# Nanobody variants against testicular acid phosphatase

Our target is human testicular acid phosphatase, ACP4.

Target sequence: LPEGPLVFVALVFRHGDRAPLASYPMDPHKEVASTLWPRGLGQLTTEGVRQQLELGRFLRSRYEAFLSPEYRREEVYIRSTDFDRTLESAQANLAGLFPEAAPGSPEARWRPIPVHTVPVAEDKLLRFPMRSCPRYHELLREATEAAEYQEALEGWTGFLSRLENFTGLSLVGEPLRRAWKVLDTLMCQQAHGLPLPAWASPDVLRTLAQISALDIGAHVGPPRAAEKAQLTGGILLNAILANFSRVQRLGLPLKMVMYSAHDSTLLALQGALGLYDGHTPPYAACLGFEFRKHLGNPAKDGGNVTVSLFYRNDSAHLPLPLSLPGCPAPCPLGRFYQLTAPARPPAHGVSCHGPYEAAIPPAPVVP

Starting nanobody, numbered sequentially along the chain: ELQLVESGGGLVQAGGSLTVSCAASGSTFSYYEMGWSRQAPGKERELVAEIYAGGHTWYADTVKGRFTISRDNAKNTLYLQMNSLKPEDTAMYYCAATYEGEYIEEMDHWGQGTQVTVSG

The predicted pose of the binder on its target:
Amino acid sequence: LPEGPLVFVALVFRHGDRAPLASYPMDPHKEVASTLWPRGLGQLTTEGVRQQLELGRFLRSRYEAFLSPEYRREEVYIRSTDFDRTLESAQANLAGLFPEAAPGSPEARWRPIPVHTVPVAEDKLLRFPMRSCPRYHELLREATEAAEYQEALEGWTGFLSRLENFTGLSLVGEPLRRAWKVLDTLMCQQAHGLPLPAWASPDVLRTLAQISALDIGAHVGPPRAAEKAQLTGGILLNAILANFSRVQRLGLPLKMVMYSAHDSTLLALQGALGLYDGHTPPYAACLGFEFRKHLGNPAKDGGNVTVSLFYRNDSAHLPLPLSLPGCPAPCPLGRFYQLTAPARPPAHGVSCHGPYEAAIPPAPVVP
Amino acid sequence: ELQLVESGGGLVQAGGSLTVSCAASGSTFSYYEMGWSRQAPGKERELVAEIYAGGHTWYADTVKGRFTISRDNAKNTLYLQMNSLKPEDTAMYYCAATYEGEYIEEMDHWGQGTQVTVSG
Repeated sequence: LPEGPLVFVALVFRHGDRAPLASYPMDPHKEVASTLWPRGLGQLTTEGVRQQLELGRFLRSRYEAFLSPEYRREEVYIRSTDFDRTLESAQANLAGLFPEAAPGSPEARWRPIPVHTVPVAEDKLLRFPMRSCPRYHELLREATEAAEYQEALEGWTGFLSRLENFTGLSLVGEPLRRAWKVLDTLMCQQAHGLPLPAWASPDVLRTLAQISALDIGAHVGPPRAAEKAQLTGGILLNAILANFSRVQRLGLPLKMVMYSAHDSTLLALQGALGLYDGHTPPYAACLGFEFRKHLGNPAKDGGNVTVSLFYRNDSAHLPLPLSLPGCPAPCPLGRFYQLTAPARPPAHGVSCHGPYEAAIPPAPVVP
Repeated sequence: ELQLVESGGGLVQAGGSLTVSCAASGSTFSYYEMGWSRQAPGKERELVAEIYAGGHTWYADTVKGRFTISRDNAKNTLYLQMNSLKPEDTAMYYCAATYEGEYIEEMDHWGQGTQVTVSG
């Protein structure tokens, strides 16, 4: 199927490298944390800024023929969760995507680009709503009480007991999530040149990664993956599709929507698409939706538009092209709607939050 | 290892006020997202208020305008001020916490709860 020109792009990306979110009690680097992480725990690092600038430059190159290097507010909308690290990541990304608008541009040509956000507690679009959603908790409980999950947890009893001894961290109650927090701390420290403790061997790290994959799978995958997605990643997926539908119906000049968010945002979206690959999205990972005109019969299902997906999870390699199960790229838009429908919230909403509210902000207001 | 102990529950008349507290120990309190959930008999646990490490708050519609969550990082204490109490507010109130983070976040530290009973 010959691909025609791009007409719309939606991008969802994880913030750049950050300081660890927490320390564990026996962390040998705990007492020098203020020196190691001068901006504070969880804050974007200088490497994180570099990663986002690199991502922005990649996007500039990829969309050279589609998007002017000059920022035009009617053509681009950027939304972030309300965290310093995601807001700063969006700004660094935009400096790469629109270099003429970046700080340090010659006289008067520098111009700040707005990054939109909503309060953390109100962000149902980009934040996983699991704590404020009783229905999601019911679905998650079914997964964590299943025999497969409990058997894996039982099989790790000896490992988890040793991890408690090495870290001083109690794993009672939420052992897999707490084990992930240990892994997160270790990986952040290693990425910044700190030696791992002797107990954190490659085998230990592999086991922690397996634990993380099981826990993520329970959150975004079977059982009842589509129902979980309706409450999570399906909301964002629905907003992406609705954005394009609105652009077409109203003839809007909007060409690109960018979402600066978290690994959980990408995981939830991958779950809704049936594309979770068993791995946590790395810093600055980017999942892209590219809408193109199909140059064939304009009366076909979904009109003359196709959707292609890419996943940039390693800056050293070309982005991975992705396809929905059952629809090789380029997927006709109508088929894309059909295949994703079970994972998207129904029109009448879901019980967790009452009637579903479209989370797409209005098109930028022209003064 | 974060440990949470609630206190301050009791019997109160409809229209009255009550403050419940949650004392935290064993870890760096200021890095945690904290919240209050409640569970009435025969009902599922309901998150009623959250306070994030950066200070933002959230309230369920059923309590908005009547309840105020706050934290005192120096005392490692979380508070829930409950005003204009209704019989429907009768429940066991639980303090909960998790590290503020990006991984799929759920509360992973829970207290044992304090009973609030609203009569009238």

Every structure here is computed rather than measured, and every effect reflects how a prediction model rates the interface.

## 1. E33→W/H56→A

We begin with E33→W in the binder's CDR1 and H56→A in CDR2, and predicted binding is reduced. In the starting design, E33 forms a salt bridge with target R131, while H56 only grazes target D82 and V120. The mutant cannot be placed reliably. Tryptophan cannot pair with arginine's charge as glutamate does, which may explain the loss, but either mutation could contribute. The start remains the current lead.

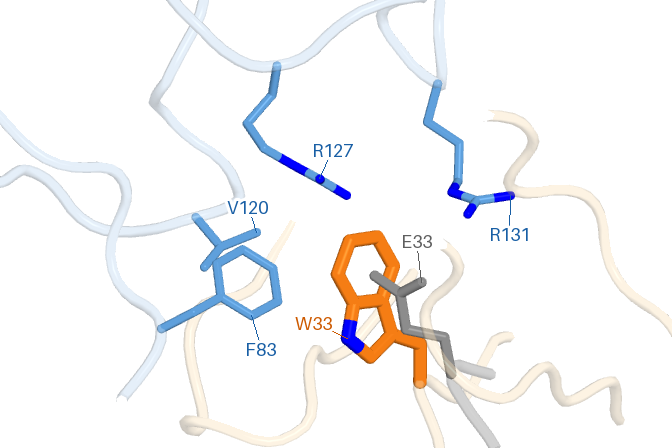
E33→W is shown with target F83, V120, R127 and R131, with the old side chain gray, the new one orange and the target residues blue. The close-ups each come from a single predicted structure, whose polar contacts are dashed; the text goes by what most predictions agree on, which may be fewer bonds.

## 2. E102→Q

Now take E102→Q, in CDR3. Predicted affinity is far lower. Consider what this glutamate does: it forms salt bridges with target R14, R18 and R85 and a hydrogen bond with H15. Glutamine has nearly the same shape but no charge, and the model finds no convincing pose for this candidate. The arginine cluster apparently needs a negative partner, even with the target's acidic D263 nearby.

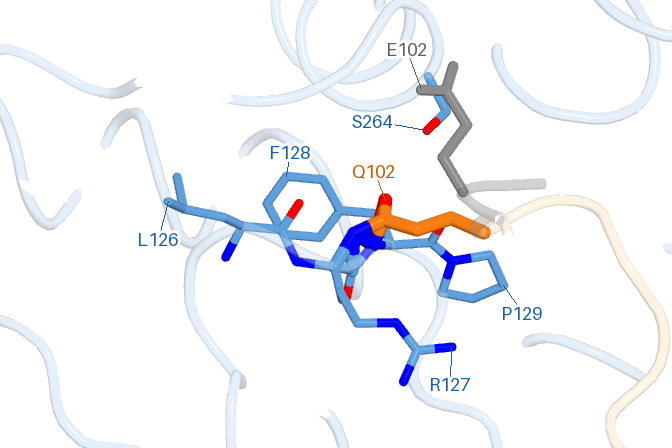
E102→Q is shown with target L126, R127, F128, P129 and S264, with the old binder laid onto the new pose.

## 3. H56→S/E100→M

With H56→S/E100→M, in CDR2 and CDR3, predicted binding is improved. Where histidine made only glancing contact, the smaller serine rests against target P119 and hydrogen-bonds to the backbone of V120 and A121. Binder E100 packed against target F83, whereas methionine just brushes L21, L41, F83 and R85. The new hydrogen bonds are an attractive explanation, though we cannot separate the two mutations. Both go forward in the current lead.

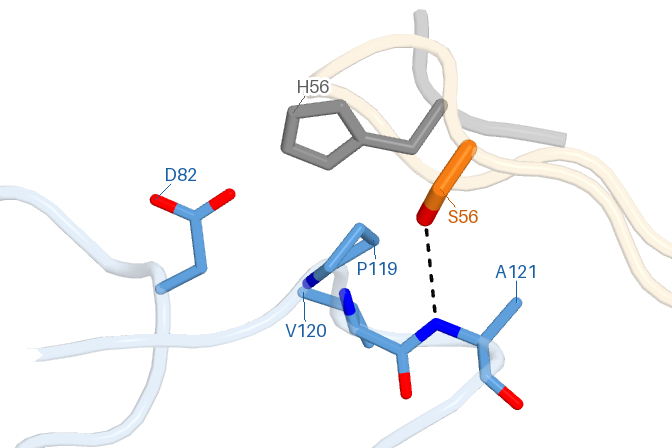
H56→S is shown with target D82, P119, V120 and A121.

## 4. Y103→S

Next comes Y103→S in CDR3, and predicted binding is sharply reduced. The tyrosine lies against target W180 and I216, hydrogen-bonds to D215, and uses its backbone to bond with D263 and S264. We have no dependable pose for the mutant, but serine is presumably too short to replace either the ring's packing or its distant hydroxyl. Tyrosine stays.

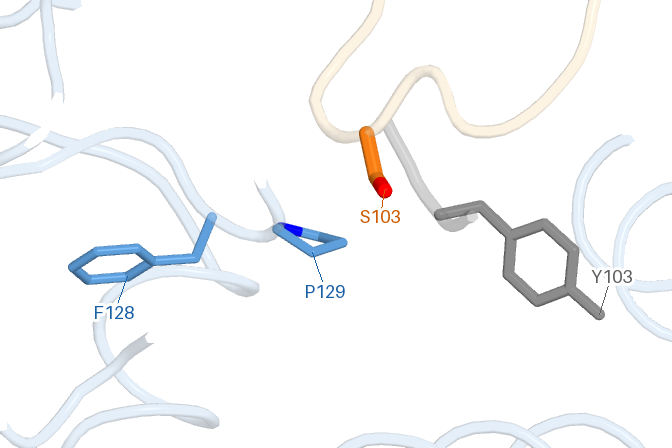
Y103→S is shown with target F128 and P129, with the old binder laid onto the new pose.

## 5. Y31→F/M107→L

This candidate combines Y31→F in CDR1 with M107→L in CDR3. Its predicted affinity is much lower. In the current lead, Y31 touches target L41 and M107 lies against target R131. Removing a hydroxyl and introducing a branched side chain both sound conservative, yet the model can no longer place the binder with confidence. The contacts do not tell us why, or which mutation matters.

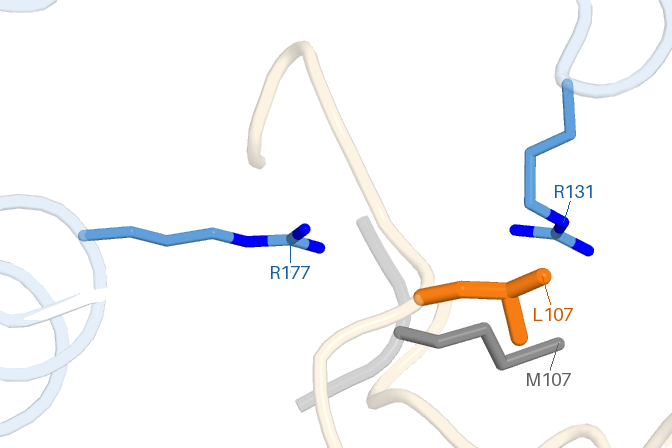
M107→L is shown with target R131 and R177.

## 6. S56→I

Back in CDR2, S56→I greatly reduces predicted binding. Recall that this serine sits against target P119 and bonds to the backbone of V120 and A121. Isoleucine is bulkier and has no hydroxyl. With no reliable mutant pose, we can only infer that this spot favors a side chain both small and able to hydrogen-bond. We keep serine.

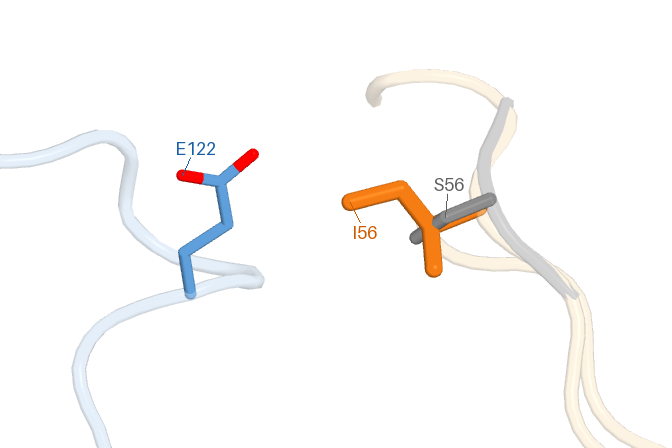
S56→I is shown with target E122, with the old binder laid onto the new pose.

## 7. A53→S/M107→F

Pair A53→S in CDR2 with M107→F in CDR3, and predicted affinity is higher. Binder position 53 makes no consistent target contact before or after. Phenylalanine, like methionine, lies against target R131, and its flat ring may suit arginine's flat charged group better. Elsewhere, binder E102 gains a salt bridge to target R18, and binder E105 a backbone hydrogen bond to target R131. Neither mutation is tested alone, and both join the current lead.

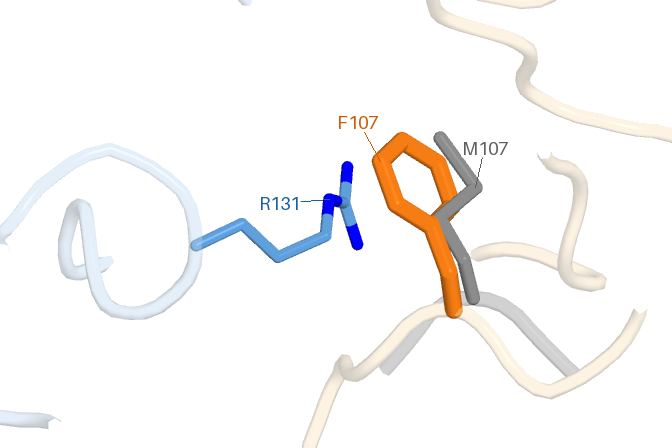
M107→F is shown with target R131.

## 8. I104→D

For I104→D, in CDR3, predicted binding is reduced. Isoleucine packs against target R177 and H219, with a backbone hydrogen bond to R177. Aspartate keeps the R177 contacts and even adds a salt bridge there, but it loses H219 and sits near the target's acidic E174 and D215. Repulsion and lost packing plausibly outweigh the new charge pair, and the current lead stands.

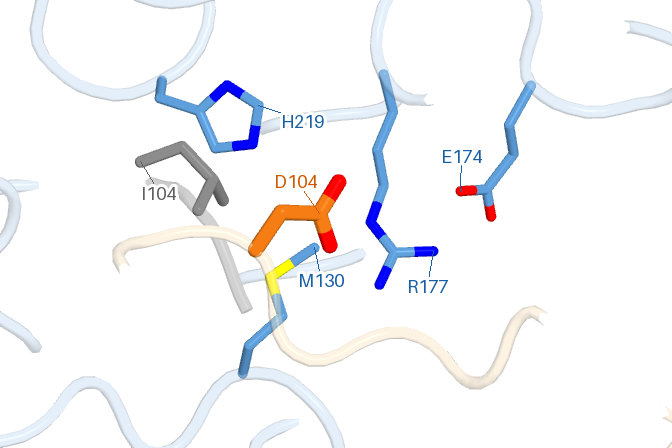
I104→D is shown with target M130, E174, R177 and H219.

## 9. I104→Y

At the same position, I104→Y leaves predicted binding essentially unchanged. Tyrosine retains the backbone bond to target R177 and spreads across F128, M130, H219, V220, S264 and L267. Meanwhile, binder E102 loses its salt bridge to target R85. That loss, or the cost of putting a hydroxyl in a largely nonpolar pocket, may cancel the extra packing. The mutation is not carried forward.

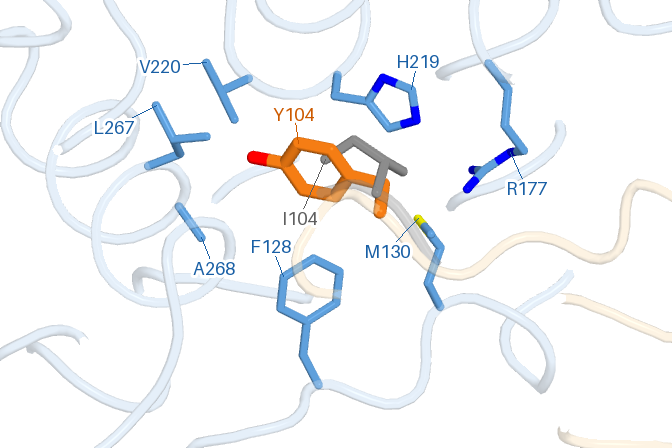
I104→Y is shown with target F128, M130, R177, H219, V220, L267 and A268.

## 10. E106→D

Further along CDR3, E106→D gives lower predicted affinity. Glutamate hydrogen-bonds to target H137 and packs against R177; aspartate makes only a backbone hydrogen bond to R177. The charge is the same but the side chain is one carbon shorter, so reach is the likely issue. We keep glutamate.

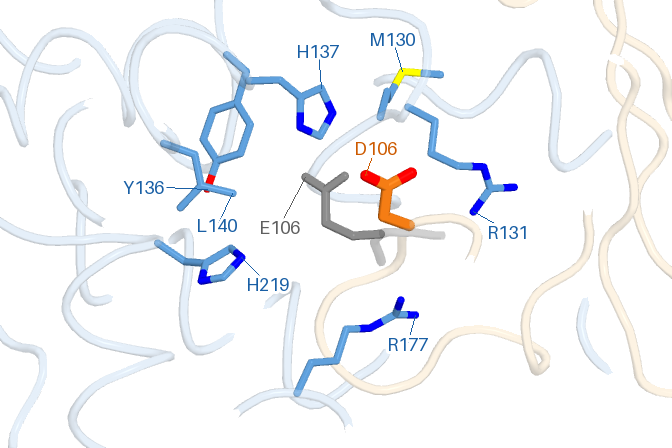
E106→D is shown with target M130, R131, Y136, H137, L140, R177 and H219.

## 11. W58→V/F107→M

Now consider W58→V/F107→M, in CDR2 and CDR3. Predicted binding is strongly reduced. The tryptophan rested on target S132, and the much smaller valine touches A121 instead. Methionine still contacts target R131, but that arginine loses its salt bridge with binder E33 and its packing with binder L47, while gaining a hydrogen bond with binder Y52. Earlier leads tolerated M107, which casts suspicion on the valine, though this pair cannot settle the matter. Neither mutation is kept.

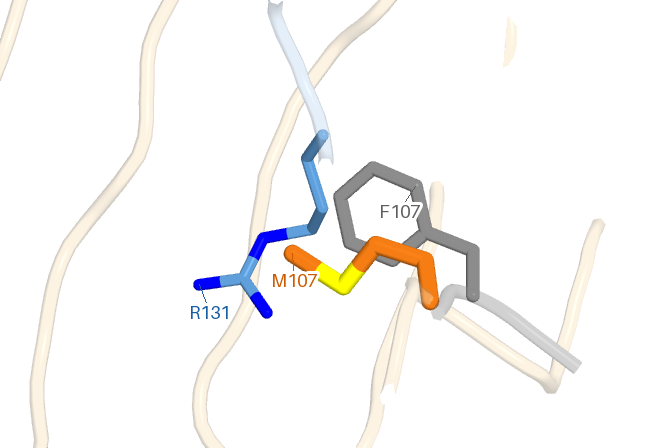
F107→M is shown with target R131.

## 12. I104→F

We return to CDR3 with I104→F, and predicted binding is improved. Phenylalanine gives up isoleucine's contacts with target R177, keeps H219, and adds F128, I216, V220, S264 and L267. Next door, binder Y103 gains a backbone hydrogen bond to target S264. A reasonable reading is that the ring fills this pocket more fully than isoleucine, without tyrosine's polar hydroxyl. This becomes the current lead.

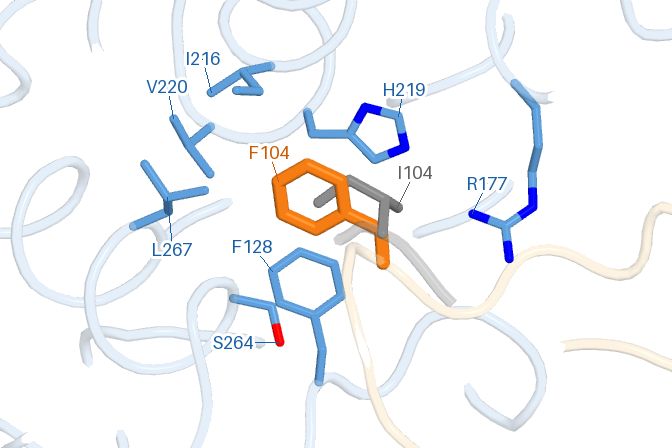
I104→F is shown with target F128, R177, I216, H219, V220, S264 and L267.

## 13. F104→H

With F104→H, predicted affinity is far lower. The binder shifts its pose. Histidine touches target M130, H219 and S264 and makes a backbone bond to R177, but phenylalanine's contacts with F128, I216, V220 and L267 are gone. Notice that all four are hydrophobic: a smaller, more polar ring seems a poor match for them. Phenylalanine stays.

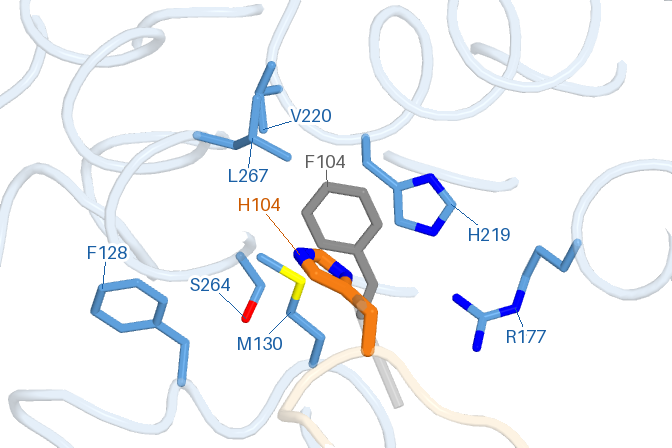
F104→H is shown with target F128, M130, R177, H219, V220, S264 and L267.

## 14. T57→I

In CDR2, T57→I leaves predicted affinity about the same. Threonine and isoleucine both merely skim target A121, so this side chain probably contributes little to the interface. The current lead keeps threonine.

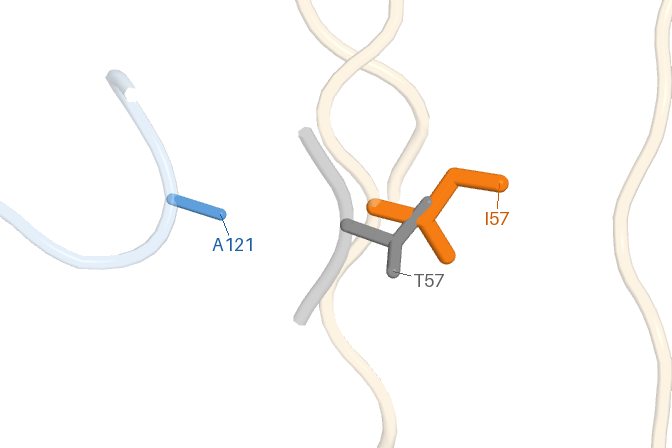
T57→I is shown with target A121.

## The best-ranked design

The best of the series is candidate 12, carrying A53→S/H56→S/E100→M/I104→F/M107→F. Its predicted binding is greatly improved over the start, although confidence in the modelled interface is only moderate.

Final sequence: ELQLVESGGGLVQAGGSLTVSCAASGSTFSYYEMGWSRQAPGKERELVAEIYSGGSTWYADTVKGRFTISRDNAKNTLYLQMNSLKPEDTAMYYCAATYMGEYFEEFDHWGQGTQVTVSG

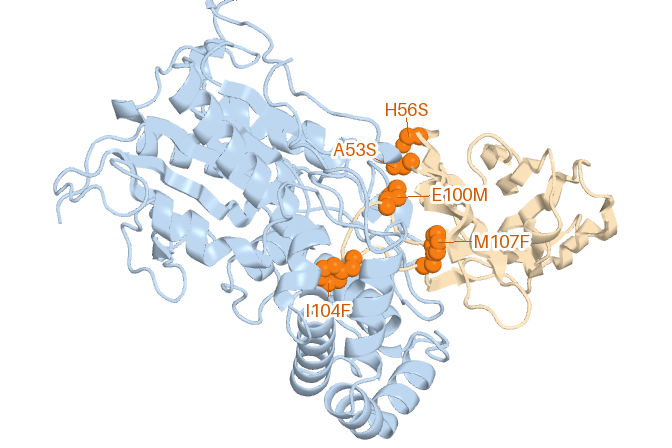
The whole final complex is shown with the target pale blue, the binder pale orange and the side chains that differ from the start as orange spheres.

## What ACP4 wants from a binder

The predictions favor a CDR3 that sets an acid beside two aromatic rings. Binder E102 meets target R14, R18 and R85. Binder Y103 packs against target W180 and I216 while bonding to D215, and binder F104 fills the pocket lined by target F128, V220 and L267. At binder position 106, glutamate is preferred to the shorter aspartate.

Around target R131, the favored design places the acids E33 and E50 and the ring of F107. In CDR2, it has a small hydrogen-bonding serine at 56 and a large tryptophan at 58. Remember that our evidence for binder positions 33, 58 and 107 comes from paired mutations, and for position 50 from contacts alone.

The predictions argue against neutralizing binder position 102, shortening 103 or 106, putting aspartate or histidine at 104, or placing a bulky nonpolar side chain at 56.